# Fitting an antibody to the helical face of a DUF1311 protein

The surface covered by this antibody is a helical face of a DUF1311 domain-containing protein from Acinetobacter. It combines a hydrophobic patch of isoleucine, methionine, alanine and aromatic side chains with polar and charged neighbors, including a lysine and an arginine.

Target sequence: MEFEKILISKFGLGLLMIVMSNLSYAELVQKLSQTQYDQRLQQYTVQINETKKVLDDPSAKSDAATQKHAFCTRLKVYQQIADMSQANIKLGGANIMLMAANSFLERQKQSFTDSGMTEQVFCAASKVEH

The binder is an Fv, made of paired heavy-chain and light-chain variable domains.

Starting design: VH: QVQLVQSGAEVKKPGSSVKVSCKASGGSFLYQFISWVRQAPGQGLEYLGEVFPFIDDLNYNKKFKGRVTITADKSTSTAYMELSSLRSEDTAVYYCARTAKEDDDSDDSEDYWGQGTMVTVSS VL: DVVMTQSPLSLPVTLGQPASISCRSSQSVLDSNGINNLNWFQQRPGQSPRRLIYKASNRDSGVPDRFSGSGSGTDFTLKISRVEAEDVGVYYCMQMNYLGITFGQGTKLEIK

Here is the predicted structure of the unmutated complex.
């Protein structure tokens, strides 16, 4: 992404912090206890499972906007798992969860690339709750 | 010790389906990738797909898209691979494997393969 | 997709002589952590595959030290310093990434 070079050279403090000012992001980079990590991971798993009702149930009759929102939520949650696991890589389960989350995220990135789309463009019209 | 035990050999007609089971014992079932690989007679190894059972994360070889379905039953520590619309070229030995995607000092870092399941597709 | 190309596909070797198998990937197998996720497998006649080498150069437990792996990025080599009768079989390189697993075609090692 070309913004990286501009952000580093001109706004080395400010604009990168705009992306990082998200309260959820700050929590994802914190060092956690094993118990806290496991609890947070369980919460993320619940959120992923909720998206299955929309995306993975063949009987679901969701419209395109609802499907798009659920998919973009799933992407965000997998990214949160990856970020949390990376920040806490020495905890039990963190390395394998990072690998699993990255496996999913890279498959979706390749799918976007193959279609000529980016996640940023696809999900920009979808609001994802904090 | 980790073991992967597969279901027995099958003889199938073209156009039908086959479902091969892979029961894991020892080690963690949830926190590992279970991969499916086949080998036609006299030929090399071919990846079909994999599952990460903890979150049911699935990956499929695009060559088999639409014909392969991989599942995991957490209660029995068993993975399944189903191949539909069988053709004669699907005749192969089918393996499940834990290919150890994590490299650390974990007890579950070892590579394990099932004994293989011969699937014969003949008219 | 990543294509893995082995050479030679057939490798007759005299007992006690060295053997070398090449594996080339169509794109780098180096991950974002600087790890080459390239494995070597041996399949003896009638058996399931067995991993010999992981991460390009690490021998698996119980693998004799006459086996060694080397290479980085796209070009990899498995060497057997002195071939023994028990080394007969087919050797596969394998890459793994978040998009899946790809095998080379296999190299059949035979005693001449």
């Amino acid at each position: 992404m070309e913004f990286e070079k501009i952000l580093i050279s001109k706004f080395g403090l400010g604009l990168l912090m705009i992306v990082m000012s998200n309260l959820s992001y700050a929590e994802l980079v914190q060092k956690l206890s094993q118990t806290q990590y496991d609890q947070r991971l369980q919460q993320y798993t619940v959120q992923i499972n909720e998206t299955k009702k929309v995306l993975d149930d063949p009987s679901a009759k969701s419209d395109a906007a609802t499907q798009k929102h659920a998919f973009c939520t799933r992407l965000k949650v997998y990214q949160q798992i990856a970020d949390m696991s990376q920040a806490n890589i020495k905890l039990g389960g963190a390395n394998i969860m990072l690998m699993a989350a990255n496996s999913f995220l890279e498959r979706q990135k390749q799918s976007f690339t193959d279609s000529g789309m980016t996640e940023q463009v696809f999900c920009a019209a979808s609001k994802v709750e904090h | 010790q980790v073991q992967l035990v597969q279901s027995g050999a099958e003889v199938k007609k073209p156009g039908s389906s086959v479902k091969v089971s892979c029961k894991a014992s020892g080690g963690s079932f949830l926190y590992q990738f279970i991969s499916w690989v086949r080998q036609a007679p006299g030929q090399g190894l071919e990846y079909l797909g994999e599952v990460f059972p903890f979150i049911d994360d699935l990956n499929y070889n695009k060559k088999f898209k639409g014909r392969v379905t991989i599942t995991a039953d957490k209660s029995t520590s068993t993975a399944y691979m189903e191949l539909s619309s069988l053709r004669s070229e699907d005749t192969a030995v089918y393996y499940c494997a834990r290919t150890a995607k994590e490299d650390d000092d974990s007890d579950d870092s070892e590579d394990y393969w099932g004994q293989g399941t011969m699937v014969t597709v003949s008219s | 997709d990543v294509v893995m190309t082995q050479s030679p596909l057939s490798l007759p070797v005299t007992l006690g002589q060295p053997a070398s198998i090449s594996c080339r990937s169509s794109q780098s197998v180096l991950d974002s952590n600087g790890i080459n996720n390239l494995n070597w497998f041996q399949q003896r006649p009638g058996q399931s595959p067995r991993r010999l080498i992981y991460k390009a150069s690490n021998r698996d437990s119980g693998v004799p030290d006459r086996f060694s792996g080397s290479g980085s990025g796209t070009d990899f080599t498995l060497k057997i310093s002195r071939v023994e009768a028990e080394d007969v079989g087919v050797y596969y390189c394998m890459q793994m990434n978040y998009l899946g697993i790809t095998f080379g075609q296999g190299t059949k090692l035979e005693i001449k």

All structures and effects described here are computed predictions and may not reflect real binding. Numbering is sequential along each chain and follows no antibody scheme.

At the start, heavy-chain Phe33, Phe52 and Phe54 together cover target Ile96, Met97 and Ala100. Heavy-chain Asp56 and Asp57 form salt bridges with target Lys52 and Arg107, respectively. Each variant is made from, and compared with, the best design so far, called the working design.

## The light-chain edge and target Arg107

The light-chain Y98L/L99Y variant is dropped, as it is predicted to bind the target worse. In the working design, Tyr98 of CDR-L3 lies against target Ser103 and Glu106, with a backbone hydrogen bond to Ser103, while light-chain Leu99 rests on target Arg107. With the two swapped, the antibody cannot be placed reliably. The order of ring and branched chain may matter, but the two effects cannot be separated.

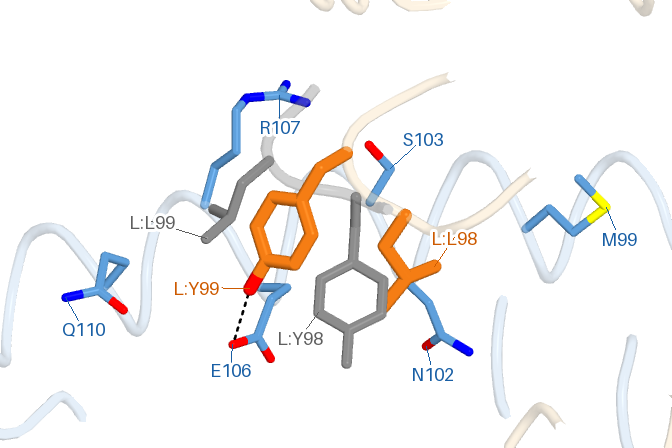
Light-chain Y98L/L99Y, with old side chains in gray, new ones in orange and target residues, including Ser103, Glu106 and Arg107, in blue. Only one of the repeated predictions is pictured each time, with dashes for its possible hydrogen bonds; the text follows the consensus of the predictions, so the two can differ.

When heavy-chain Y31T/D57P is introduced into the working design, predicted binding declines sharply. Heavy-chain Tyr31 only grazes target Ile96 and Met97, whereas Asp57 pairs with target Arg107. Proline removes that negative charge and restricts the CDR-H2 backbone. This is a plausible cause, although the variant has no dependable structure and Y31T may contribute.

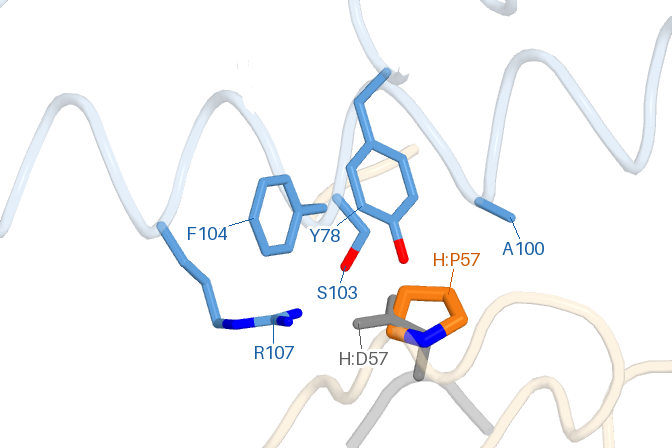
Heavy-chain D57P near target Tyr78, Phe104 and Arg107.

## CDR-H2 on the hydrophobic patch and its charged rim

Taken on its own, heavy-chain I55F appears to favor binding in the prediction. The isoleucine touches only target Tyr78. Phenylalanine keeps that contact, reaches target Ile48, Ile81, Met97 and Ala100, and makes a backbone hydrogen bond to Lys52. Heavy-chain Tyr31 also settles against target Met97. The larger ring seems to fill a nonpolar hollow between helices, and I55F joins the working design.

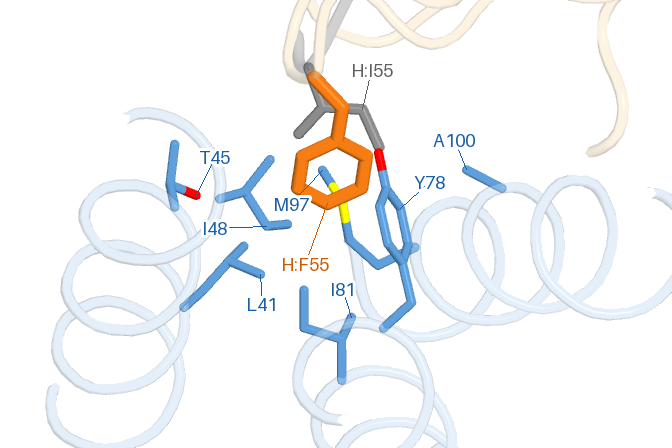
Heavy-chain I55F among target Ile48, Tyr78, Ile81, Met97 and Ala100.

Following heavy-chain F52Y, the complex is predicted to be far less stable. Phe52 sits on target Ile96, Met97 and Ala100, and with tyrosine no trustworthy binding arrangement emerges. None of those target side chains can hydrogen-bond well to the added hydroxyl, so burying it would probably be costly, even if there were room.

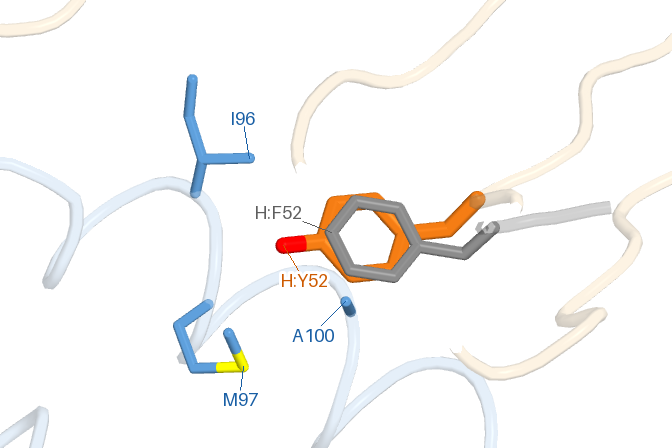
Heavy-chain F52Y beside target Ile96, Met97 and Ala100.

For heavy-chain D57E, the computed outcome is a binder likely looser than the working design. Asp57 touches target Phe104 and forms the salt bridge to Arg107. Glutamate keeps both interactions and adds packing and a hydrogen bond with target Tyr78. Elsewhere, however, heavy-chain Phe54 loses target Leu41, heavy-chain Lys101 loses target Met99, and light-chain Tyr98 no longer packs against target Ser103. The extra methylene may shift the antibody enough to outweigh the local gain.

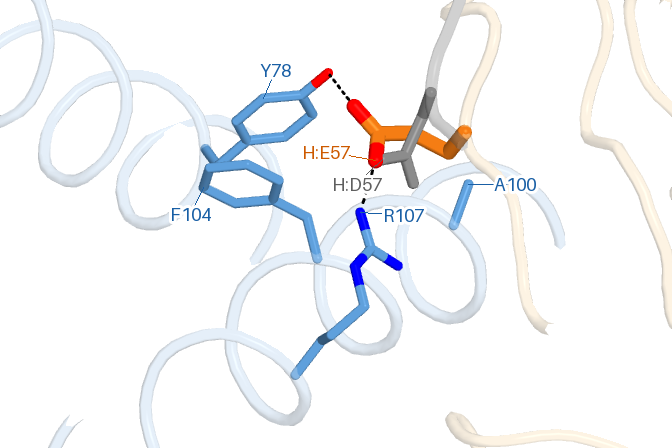
Heavy-chain D57E with target Tyr78, Phe104 and Arg107.

The variant combining heavy-chain D57Y with light-chain Y98W is set aside, with much worse predicted binding. It removes the charge facing target Arg107 and enlarges the ring lying on target Ser103 and Glu106. Its placement is too uncertain for contacts to be read, and either lost attraction or crowding could be responsible.

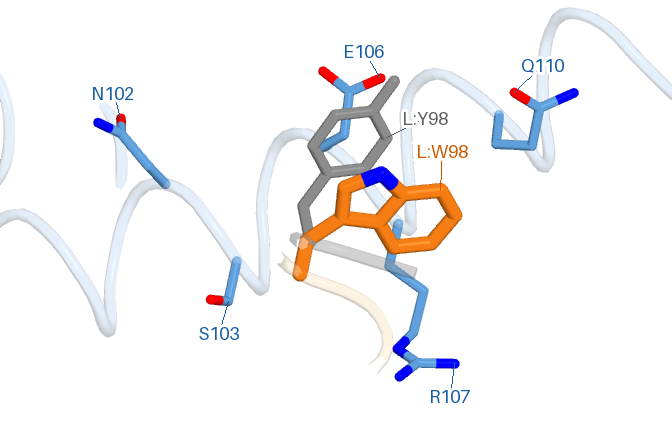
Light-chain Y98W near target Asn102, Ser103 and Glu106.

## Along the CDR-H2 loop

When heavy-chain L58T enters the working design, predicted binding improves greatly, and the substitution is kept. Both leucine and threonine make a backbone hydrogen bond to target Arg107, so the contacts do not explain the gain. A more polar side chain may simply suit this part of the loop.

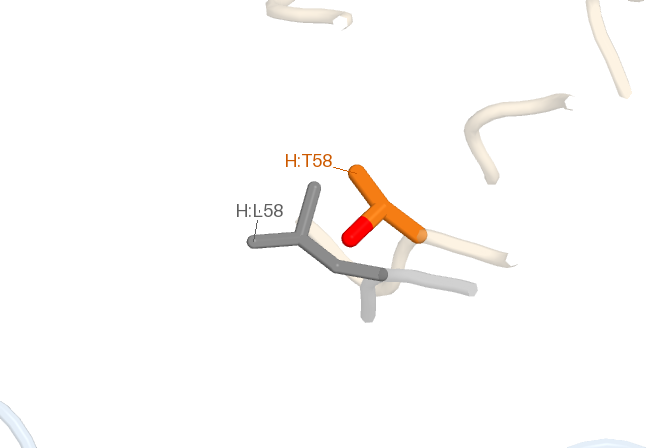
Heavy-chain L58T, with no target residue close enough to be drawn.

By itself, heavy-chain F52N appears to strongly disfavor modelled binding. Where phenylalanine covers target Ile96, Met97 and Ala100, the small, polar asparagine only brushes Ile96 and Ala100. Heavy-chain Phe33 also loses target Ile96, and a new contact between heavy-chain Tyr31 and target Gly93 does not compensate. Together with F52Y, this suggests that the position needs both bulk and a nonpolar surface.

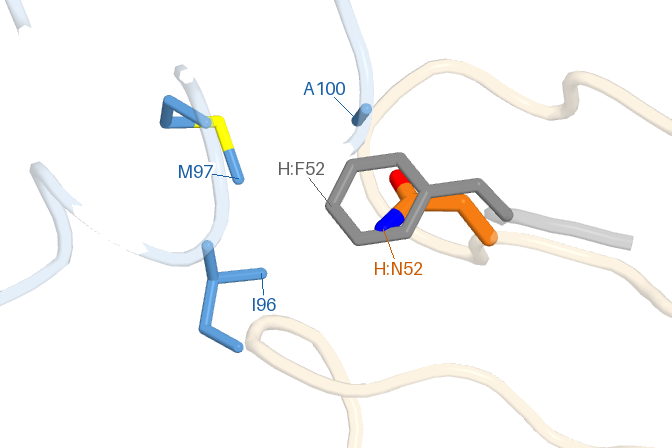
Heavy-chain F52N facing target Ile96, Met97 and Ala100.

After heavy-chain T58S, the complex is expected to be about equally stable. Serine preserves the backbone hydrogen bond to target Arg107, so the methyl group of threonine seems dispensable. The working design retains Thr58.

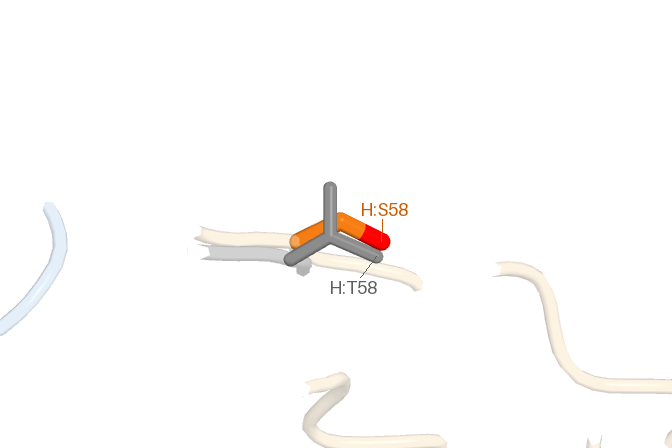
Heavy-chain T58S, with no target residue within drawing range.

With heavy-chain S28N/F54L, the prediction is a binder likely tighter than the working design. Position 28, in CDR-H1, has no lasting target contact as either residue. At position 54, leucine keeps target Met97 and trades Leu41 for Thr45. Heavy-chain Phe55 also gains target Thr45 while losing Ala100, and heavy-chain framework Lys74 comes near target Lys52, a potentially repulsive pairing. Repacking around Thr45 may explain the benefit, but neither substitution is tested alone. Both are carried forward.

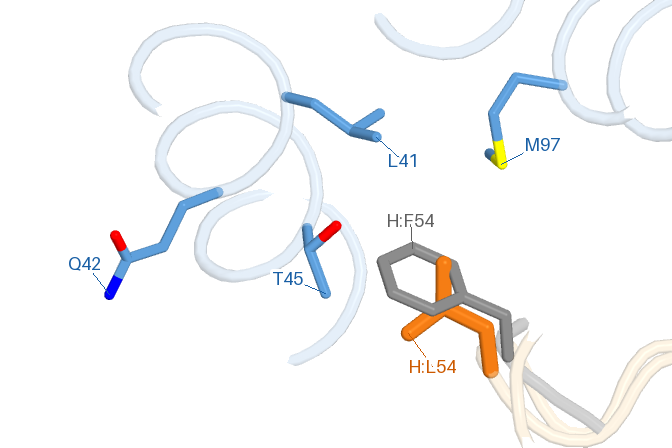
Heavy-chain F54L near target Leu41, Thr45 and Met97.

## Opposite target Lys52 and Arg107

The heavy-chain T58E variant brings no clear gain or loss in predicted binding. The backbone hydrogen bond to target Arg107 persists, and heavy-chain Phe33 picks up target Ser103. Around target Lys52, heavy-chain Asp56 exchanges its salt bridge for packing and a backbone hydrogen bond, heavy-chain Phe55 loses its own backbone bond, and heavy-chain Lys74 is no longer close. These shifts may cancel out, and Thr58 stays.

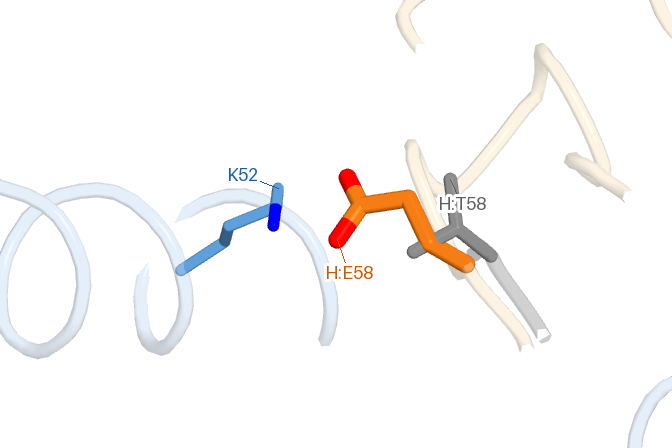
Heavy-chain T58E with target Lys52.

When heavy-chain D57W is introduced, computed binding falls steeply. Aspartate fits against target Phe104 while pairing with Arg107. Tryptophan cannot form that salt bridge and probably needs more room than is available, though the variant yields no reliable structure to confirm this.

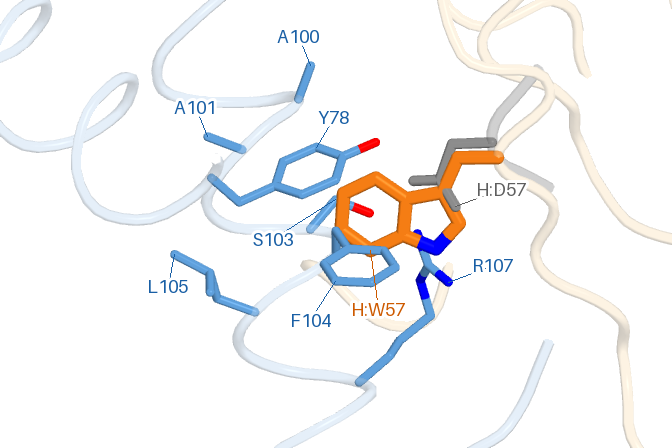
Heavy-chain D57W laid onto the earlier design's pose, near target Tyr78, Phe104 and Arg107.

Taken as a pair, heavy-chain D57E/S106D appears to disfavor predicted binding. Position 106, in CDR-H3, makes no consistent target contact before or after. Glu57 again keeps target Phe104 and Arg107 and adds a hydrogen bond to Tyr78. Light-chain Asn33 gains a hydrogen bond to target Gln86, but light-chain Tyr98 again loses its packing against target Ser103. The resemblance to D57E alone points to the longer acid as the likely cause, despite the added hydrogen bonds.

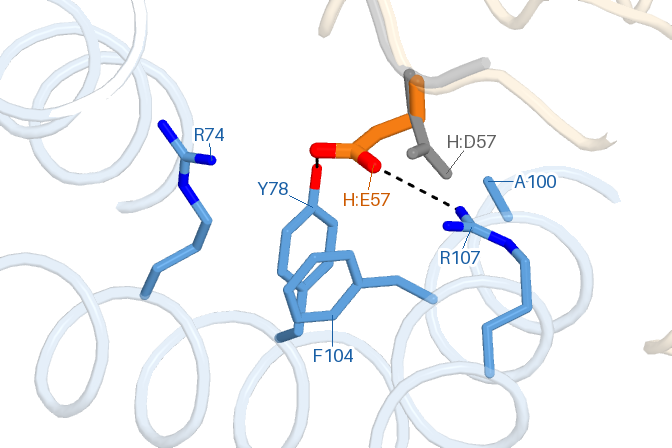
Heavy-chain D57E among target Arg74, Tyr78, Phe104 and Arg107.

Following heavy-chain T58Y, the modelled complex is about as stable as before, and Thr58 remains. The backbone hydrogen bond to target Arg107 is unchanged. Threonine, serine, glutamate and tyrosine differ widely in size, yet each has a polar group that leucine lacks, which may be why they fare alike.

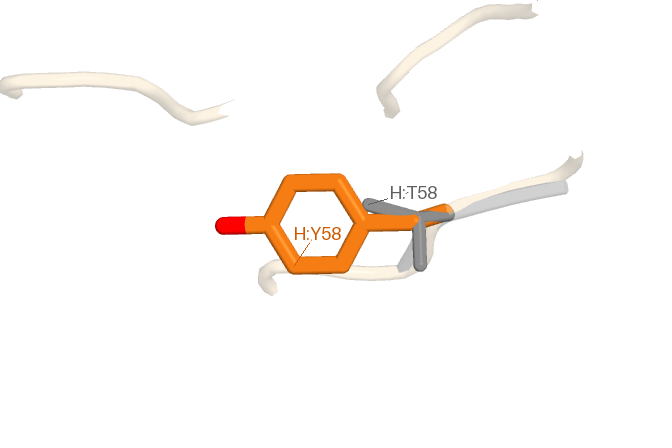
Heavy-chain T58Y, with no target residue near enough to show.

## Aromatic contacts from CDR-H2 and CDR-H1

For heavy-chain F55I, the expected outcome is a much looser binder than the working design. Isoleucine keeps target Tyr78 and the backbone hydrogen bond to Lys52, but gives up Thr45, Ile48, Ile81 and Met97. Light-chain Tyr98 also loses a hydrogen bond to target Asn102. Heavy-chain Tyr31 gains target Leu41 and Ile96, and the two lysines move apart, without making up the difference. Since the backbone bond survives, the value of Phe55 probably lies in the reach of its ring.

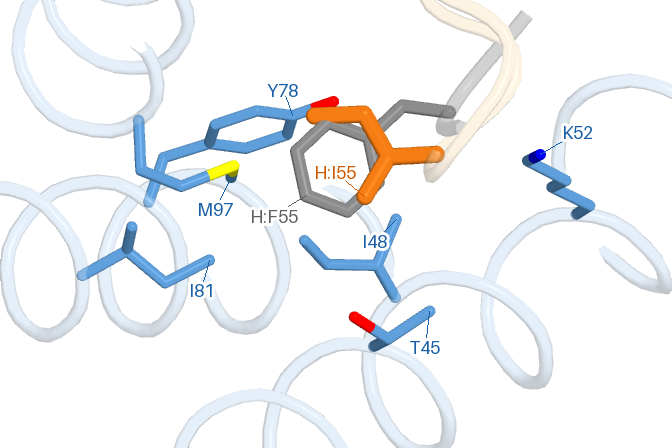
Heavy-chain F55I among target Thr45, Ile48, Tyr78, Ile81 and Met97.

The heavy-chain F33N variant is predicted to bind worse and is dropped. Phe33 spans target Ile96, Met99 and Ala100, whereas asparagine holds no persistent contact. Heavy-chain Lys101 loses target Met99 too. A short amide seems unable to cover this nonpolar stretch of helix.

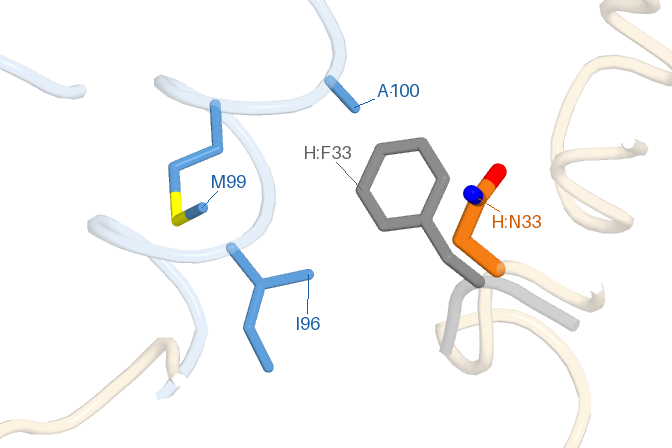
Heavy-chain F33N beside target Ile96, Met99 and Ala100.

## The whole interface

The best design overall carries heavy-chain S28N/F54L/I55F/L58T. It is predicted to bind far better than the starting design, and its interface is modelled with confidence.

Final design: VH: QVQLVQSGAEVKKPGSSVKVSCKASGGNFLYQFISWVRQAPGQGLEYLGEVFPLFDDTNYNKKFKGRVTITADKSTSTAYMELSSLRSEDTAVYYCARTAKEDDDSDDSEDYWGQGTMVTVSS VL: DVVMTQSPLSLPVTLGQPASISCRSSQSVLDSNGINNLNWFQQRPGQSPRRLIYKASNRDSGVPDRFSGSGSGTDFTLKISRVEAEDVGVYYCMQMNYLGITFGQGTKLEIK

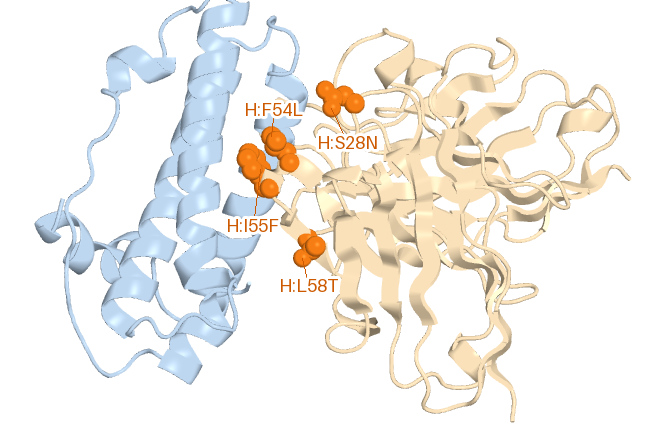
The whole final complex, with the target in pale blue, the binder in pale orange and side chains that differ from the start as orange spheres.

The predictions favor a hydrophobic center supplied by the heavy chain. Phe33 and Phe52 cover the target helix around Ile96 and Ala100, while Phe55 reaches toward target Ile48, Tyr78 and Ile81. Leucine suits heavy-chain position 54, against target Thr45 and Met97, at least when accompanied by S28N.

At the rim, they favor a short acid at heavy-chain position 57, opposite target Arg107. Heavy-chain position 58 contributes a backbone hydrogen bond and accepts every polar side chain tried. Light-chain Tyr98 and Leu99 cover the target from Asn102 to Arg107, though they are varied only in combinations, and the salt bridge from heavy-chain Asp56 to target Lys52 is never tested directly.

The heavy-chain choices that the predictions advise against are a hydroxyl on the ring at 52, a small polar residue at 33 or 52, isoleucine at 55, a longer or bulkier residue at 57, and leucine at 58.